# Reshaping a nanobody interface on a HEPN domain-containing protein

Target, a HEPN domain-containing protein: MPIVKAKSEENIIAANLLVDNGKLASSIHCLYYSCFQLSKYVLAHYEGFSYDIQDRETKSVDSHFYISSHISDKLSQKNRFYGIDYNTYHSTLKMLRKRADYSNEEITDRDVARAKDNAEKLNKLLTEKYGIL

Starting nanobody (VHH): EVQLVESGGGLVQPGGSLRLSCTTSTSIFRFFEMGWYRQAPGKQRELVASIGIFGSTNYADSMKGRFTISRDNARNTVFLEMNNLTTEDTAVYYCNALGVDDEGRLLDYWGQGTQVTVSS

Structure prediction before any mutation:
């Protein structure tokens, strides 16, 4: 298993442990980065954006925007609604992660449930459309 | 608010060509997936072609080889080049902009449409 994919799976495990211990904001942080890492993996192994290409291209542009924009564009080539679905899940996770990391707001169990749902849908979209198991 | 204005429709003979344009006033055009739909009399609106933010294209099977979608982000314009037209291509053609905001909400904008009539 490639290291970036293994790190993505580790972040899912960490998120579950954090929820079990009442660490809700940290759980959302891990869910977001799990999906980010899976997206990097898909681009590198299925779409020709090697990790070296990703590193070079993100020296002067935001890496989160670069990764999400390219994966959604490639999904849209398969079907326009796959790209839209990816962007919906990604944008929701990004918003929840920004609240978890930076806001002075409580993070609720409902916020975690929403983040889990979007992370599961994003993961399923990538694994099914790229045939990853 | 995003407004989409189509142009380039009209009357054309079978075998002819038309180029449709769709222009928007918004500077965020480059962040939308753009699409062309059509609706013939008595039929449901159907996707003709779409183009992603980095130029990845998708075409309905029935349009293969005859229609080309392209975009010019500097001019906030998407195009549909239609060749070898038949009477079955007669329809109102609609421009569509599809995106997602920072909170995961769908942004879905439509033009008023432009008539294409292919008549022998």
């Amino acid at each position: 298993m490639p290291i970036v994919k293994a790190k993505s799976e580790e972040n899912i495990i960490a998120a579950n442990l954090l929820v079990d211990n009442g660490k809700l904001a940290s759980s959302i942080h891990c869910l977001y980065y799990s999906c980010f890492q899976l997206s990097k993996y898909v681009l590198a192994h299925y779409e020709g954006f090697s990790y070296d290409i990703q590193d070079r291209e993100t020296k002067s542009v935001d890496s989160h925007f670069y990764i999400s924009s390219h994966i959604s564009d490639k999904l849209s080539q398969k079907n326009r609604f796959y790209g839209i679905d990816y962007n919906t899940y990604h944008s929701t996770l990004k918003m929840l992660r920004k609240r978890a990391d930076y806001s002075n707001e409580e993070i609720t169990d409902r916020d975690v449930a929403r983040a889990k749902d979007n992370a599961e849908k994003l993961n399923k979209l990538l694994t099914e459309k790229y045939g990853i198991l | 608010e995003v407004q989409l204005v189509e142009s380039g429709g009209g009357l054309v003979q079978p075998g002819g060509s038309l180029r449709l344009s769709c222009t928007t006033s918004t500077s965020i055009f480059r962040f939308f997936e753009m699409g062309w739909y059509r609706q013939a009399p008595g039929k449901q609106r159907e996707l003709v072609a779409s183009i992603g933010i980095f130029g990845s294209t998708n075409y309905a099977d029935s349009m293969k080889g005859r229609f080309t979608i392209s975009r010019d982000n500097a001019r906030n314009t998407v195009f549909l080049e239609m060749n070898n037209l038949t009477t079955e291509d007669t329809a109102v053609y609609y421009c569509n902009a599809l995106g997602v905001d920072d909170e995961g909400r769908l942004l879905d904008y439509w033009g008023q449409g432009t008539q294409v009539t292919v008549s022998s």

The site was a largely helical surface running from target F65 to M95. The binder's CDR2 lay against target S69, H70, D73 and Q77, and its CDR3 crossed F81, I84, N87 and S91. Binder E33, Y37, L47, S50, N96 and L98 gathered around target R80.

All structures and binding outcomes here were computed, not measured. Numbering is sequential along each chain, not an antibody scheme. Each step was made on the baseline, the best design up to then, and compared with it.

## Step 1: N58->L

Following N58->L in CDR2, the complex showed improved predicted binding. The asparagine had hydrogen-bonded to the backbone of target Q77 and K78, whereas leucine rested against target N79. Those bonds may have been worth little in competition with water, making nonpolar contact the better trade. This became the baseline.

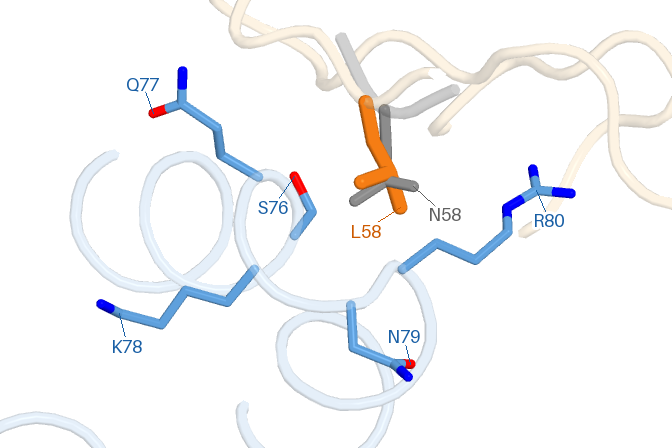
N58->L beside target Q77, K78 and N79, with the old side chain gray, the new one orange and target residues blue, as in all close-ups. Only one of the repeated predictions is pictured each time, with dashes for its possible hydrogen bonds; the text goes by what most predictions agree on, which may be fewer bonds.

## Step 2: F32->N

F32->N in CDR1 likely made the binder looser in the model. The phenylalanine had no consistent target contact, while asparagine met target I84 and hydrogen-bonded to N87 and the G83 backbone. However, binder F31, S50 and I53 lost their contacts with target F65, R80 and S69, respectively. The ring may have been holding the loops in shape, and it stayed.

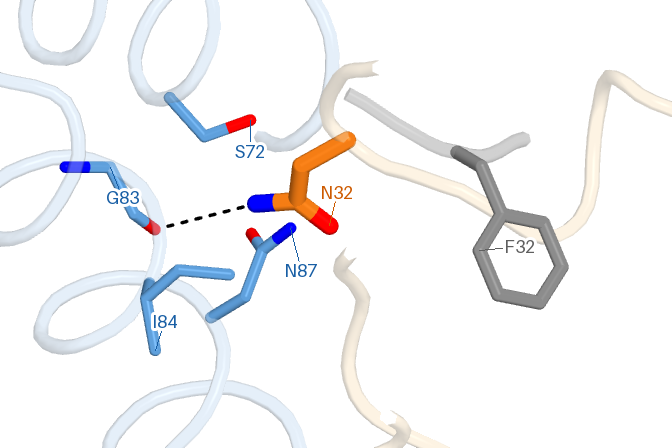
F32->N near target G83, I84 and N87.

## Step 3: G99->N

With G99->N in CDR3, predicted binding was about the same. Glycine had only grazed target I84, and asparagine merely brushed I84 and N87, apparently too lightly to matter. The baseline kept glycine.

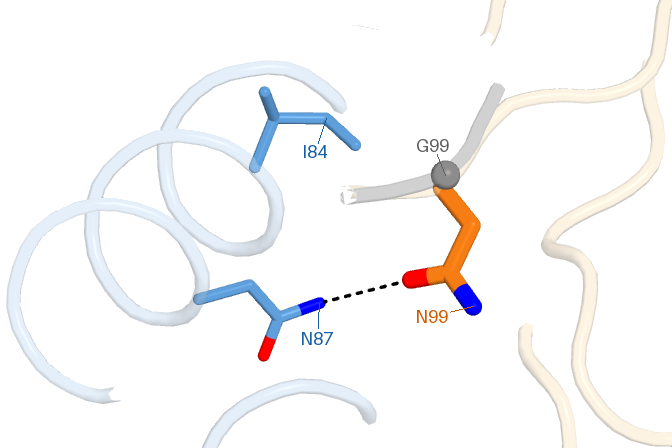
G99->N near target I84 and N87.

## Step 4: L98->D + L106->M

Following L98->D + L106->M, both in CDR3, predicted binding was severely impaired. Binder L98 had nestled against target R80, F81 and I84, while L106 only skimmed I84. The variant could not be placed reliably, so its contacts are unknown. A carboxylate on that greasy patch could be costly even beside an arginine, but the swaps were not separated. Both were dropped.

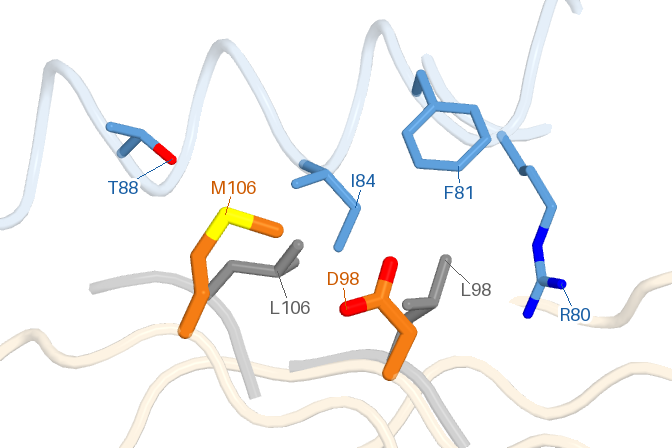
L98->D + L106->M overlaid on the baseline pose, near target R80, F81 and I84.

## Step 5: F54->W

F54->W in CDR2 made the binder much tighter by prediction. Tryptophan kept the phenylalanine's contacts with target S69, H70 and D73, including the backbone hydrogen bond to D73, and added a hydrogen bond to S69. Binder L58 also reached target Q77. The indole probably suits this spot because it combines a broad face with an NH donor. The baseline now carried L58 and W54.

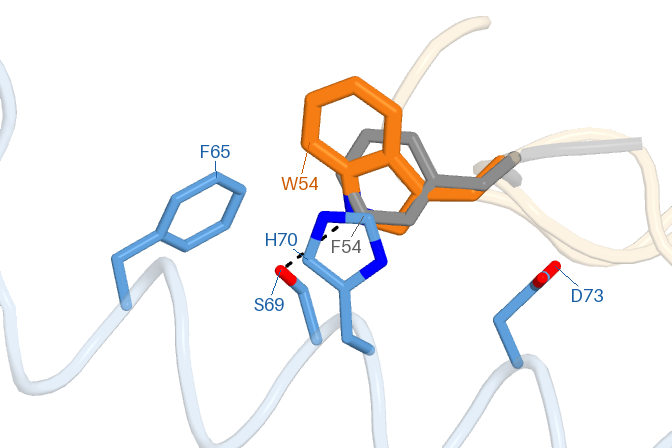
F54->W against target S69, H70 and D73.

## Step 6: F32->N

With F32->N on this newer baseline, the binder was expected to bind far worse. Unlike phenylalanine, asparagine engaged target I84 and N87, hydrogen-bonding to the latter. But binder F31 again left target F65, and backbone hydrogen bonds from binder E33 to target R80 and binder G55 to target D73 disappeared. This reinforced the inference that F32 supports the loops, and the swap was discarded.

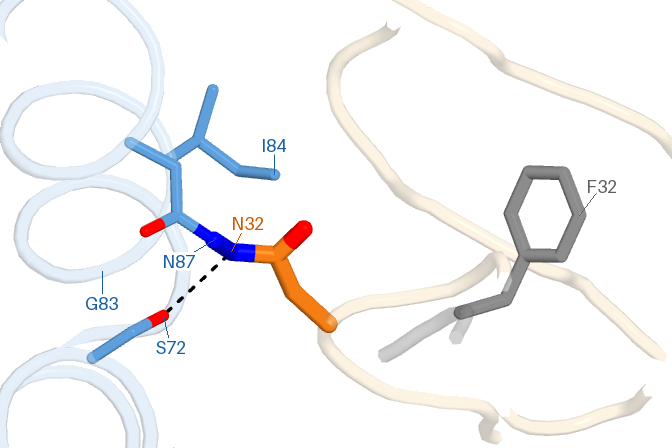
F32->N beside target I84 and N87.

## Step 7: G99->R

Following G99->R, predicted binding was essentially unchanged. Where glycine had grazed target I84, arginine found no lasting partner. Binder L106 settled against I84, while binder L47 left target R80 and the G55 backbone bond to target D73 was lost. These shifts may have cancelled out, and the baseline stood.

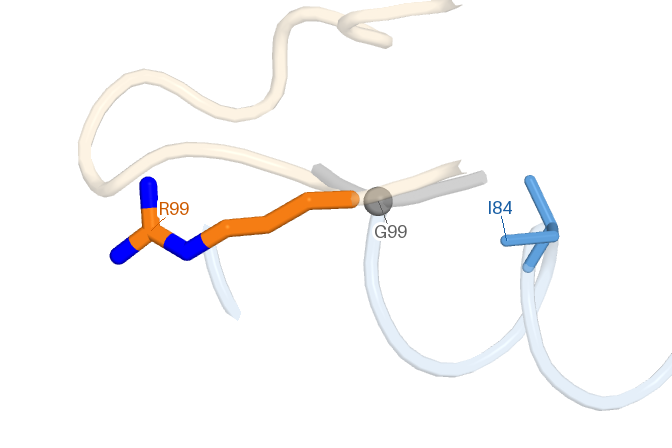
G99->R near target I84.

## Step 8: G35->N + N96->R

G35->N + N96->R likely made the binder far looser, with no dependable pose in the model. Binder G35 in CDR1 had sat at the fringe of target R80, and N96 in CDR3 had hydrogen-bonded to it. Either added bulk could have crowded R80, and a second arginine could have repelled it. Neither swap was kept.

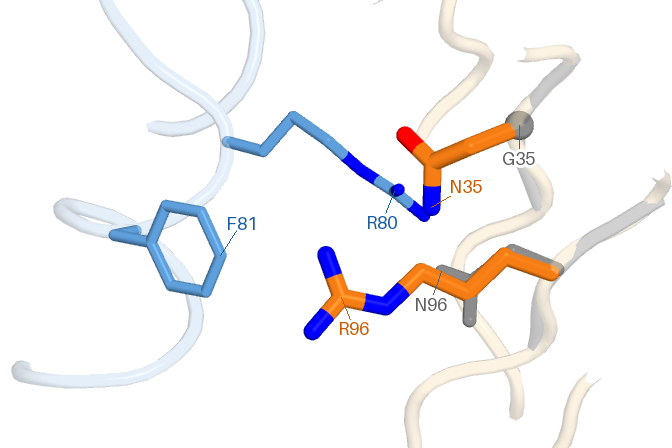
G35->N + N96->R overlaid on the baseline pose, near target R80 and F81.

## Step 9: L98->F + D102->S

With L98->F + D102->S in CDR3, the binder was predicted to bind far worse. Leucine had fitted against target R80, F81 and I84, whereas binder D102 had only brushed target S91 and M95. No trustworthy pose emerged, and this step alone could not apportion the loss. The pair was dropped.

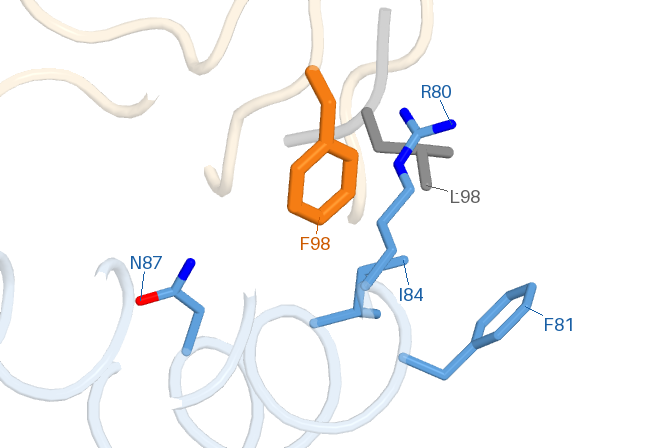
L98->F near target R80, F81, I84 and N87.

## Step 10: F31->M

Following F31->M in CDR1, computed binding stayed about level. Methionine leaned on target F65 as phenylalanine had, suggesting that this contact needs nonpolar surface but not necessarily a ring. F31 remained.

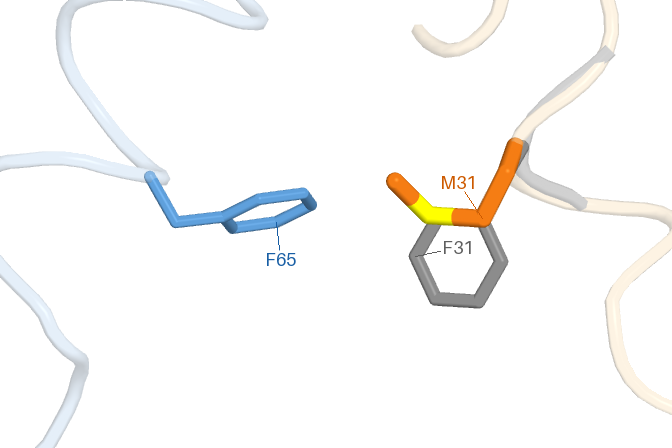
F31->M against target F65.

## Step 11: L98->F

L98->F alone made the binder far looser by prediction. The ring kept target I84 and reached N87, but lost leucine's contacts with R80 and F81. Backbone bonds from binder E33 to target R80 and binder W54 to target D73 also went, and new contacts by binder I53, L58 and V100 did not compensate. Phenylalanine probably fitted leucine's niche poorly, which could also account for step 9. L98 stayed.

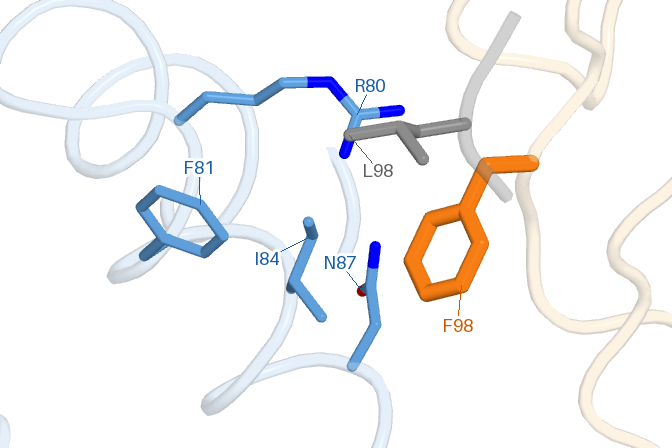
L98->F among target R80, F81, I84 and N87.

## Step 12: W54->Q

With W54->Q in place, the binder was expected to bind far worse, and its position on the target became uncertain. Glutamine can donate a hydrogen bond, but lacks the flat surface that tryptophan laid over target S69, H70 and D73. Since phenylalanine had also supported a pose, the aromatic face seemed to be the basic requirement. W54 was retained.

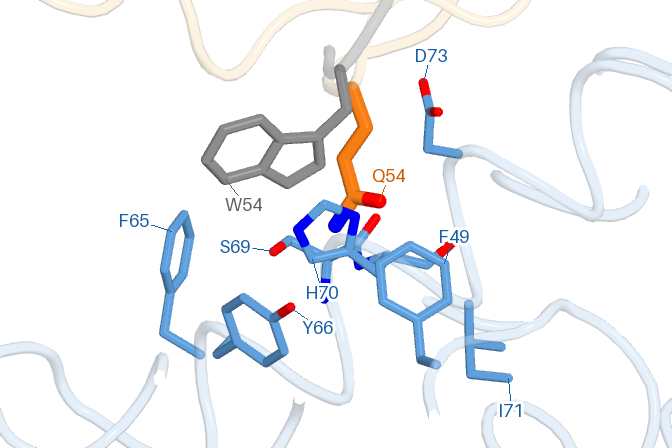
W54->Q overlaid on the baseline pose, near target S69, H70 and D73.

## Step 13: G52->A + S56->H

Following G52->A + S56->H in CDR2, predicted binding fell sharply. Alanine pressed against target D73, which glycine had only skimmed. Histidine stayed against target D73 and Q77 and gained a hydrogen bond to K74, but lost serine's side-chain and backbone bonds to D73. Binder G55 lost its bond to D73 too. The extra bulk may have disrupted the loop's grip on that aspartate, though neither swap was tested alone. Both were discarded.

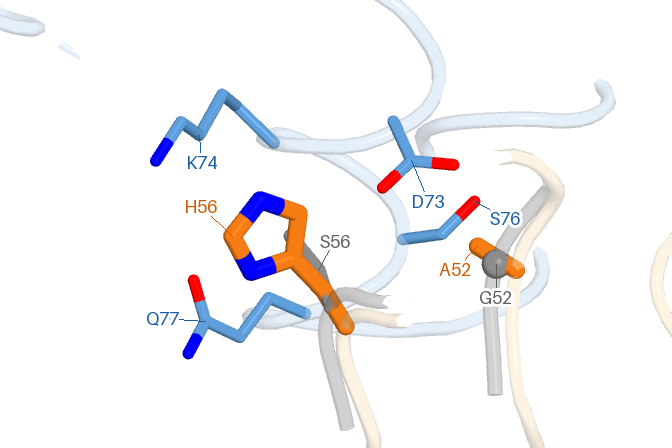
G52->A + S56->H around target D73, K74 and Q77.

## Step 14: L98->I

L98->I likely made the binder looser in the model. Isoleucine kept target R80 and I84 but no longer reached F81, and binder L47, L58 and V100 each lost contact surface. The side chains are equal in size, so branching nearer the backbone probably spoiled the fit. Leucine stayed.

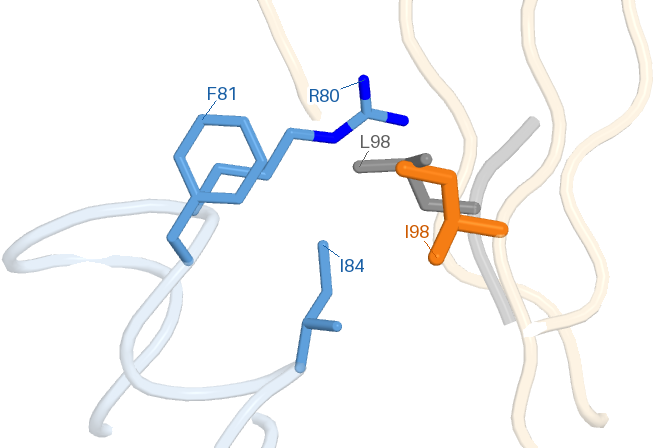
L98->I against target R80, F81 and I84.

## Step 15: E33->D + G99->R

With E33->D + G99->R, the binder was predicted to bind better. The shorter acid in CDR1 preserved glutamate's salt bridge, backbone hydrogen bond and close contact with target R80. R99 again had no stable partner, and the shifts of step 7 recurred. In addition, binder L58 reached target R80 and binder I53 left target S69.

G99->R alone had been neutral, which points to D33 or the combination, though the contacts do not clearly explain the gain. Both swaps entered the baseline.

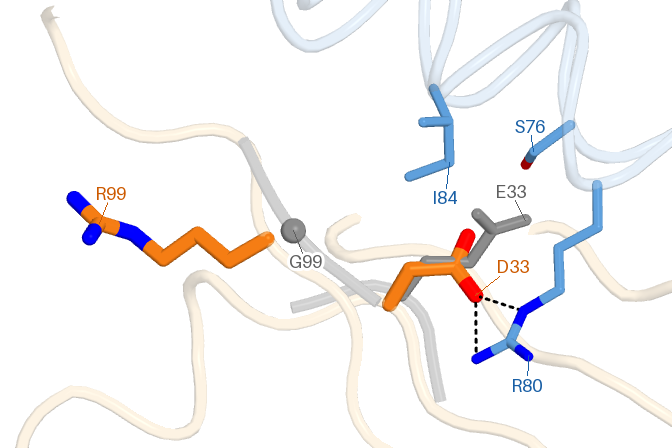
E33->D + G99->R near target S76, R80 and I84.

## Step 16: D33->M

Following D33->M, predicted binding was about unchanged. Methionine gave up the salt bridge and backbone bond to target R80, and instead lay along R80 and I84. Binder L47 regained R80 and S50 hydrogen-bonded to it, while L58 drew away. These new contacts apparently made up for the lost ion pair. D33 was kept.

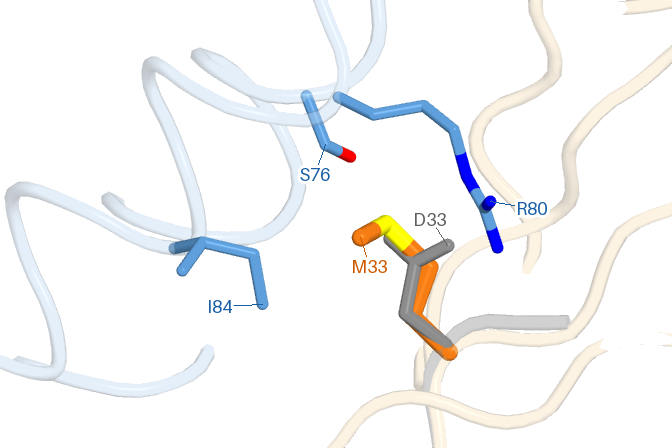
D33->M beside target R80 and I84.

## The resulting design

The best design carried E33->D + F54->W + N58->L + G99->R. It had a confidently modelled interface and was predicted to bind far better than the starting nanobody.

Final sequence: EVQLVESGGGLVQPGGSLRLSCTTSTSIFRFFDMGWYRQAPGKQRELVASIGIWGSTLYADSMKGRFTISRDNARNTVFLEMNNLTTEDTAVYYCNALRVDDEGRLLDYWGQGTQVTVSS

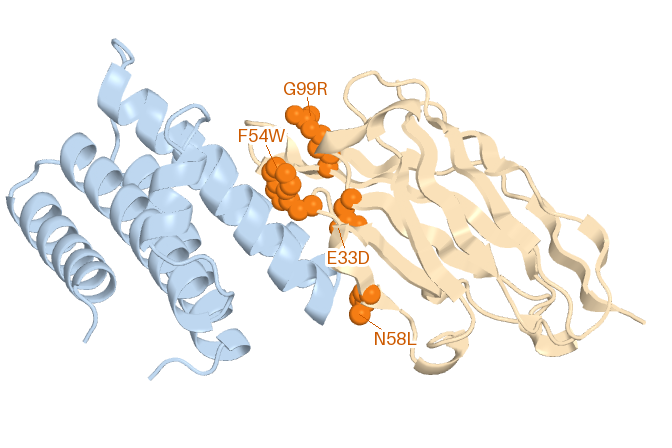
The whole final complex, with the target pale blue, the binder pale orange and side chains that differ from the start as orange spheres.

## What this target wants

The predictions favor an aromatic residue at binder position 54, with tryptophan the best tried, covering target S69, H70 and D73 and hydrogen-bonding to S69. They favor leucine over asparagine at 58, and keeping small G52 and S56 beside target D73.

At the patch formed by target R80, F81 and I84, they favor leucine at binder position 98, where even isoleucine fell short. Binder Y37 and N96 supplied hydrogen bonds to R80, and position 33 served about equally with aspartate or methionine. Position 31 accepted either nonpolar side chain tried, and 99 tolerated glycine, asparagine or arginine.

The predictions argue against replacing binder W54 with glutamine, reshaping L98, or enlarging the 35/96 or 52/56 pairs. They also disfavor trading F32 for asparagine, whose new hydrogen bonding came with lost contacts elsewhere.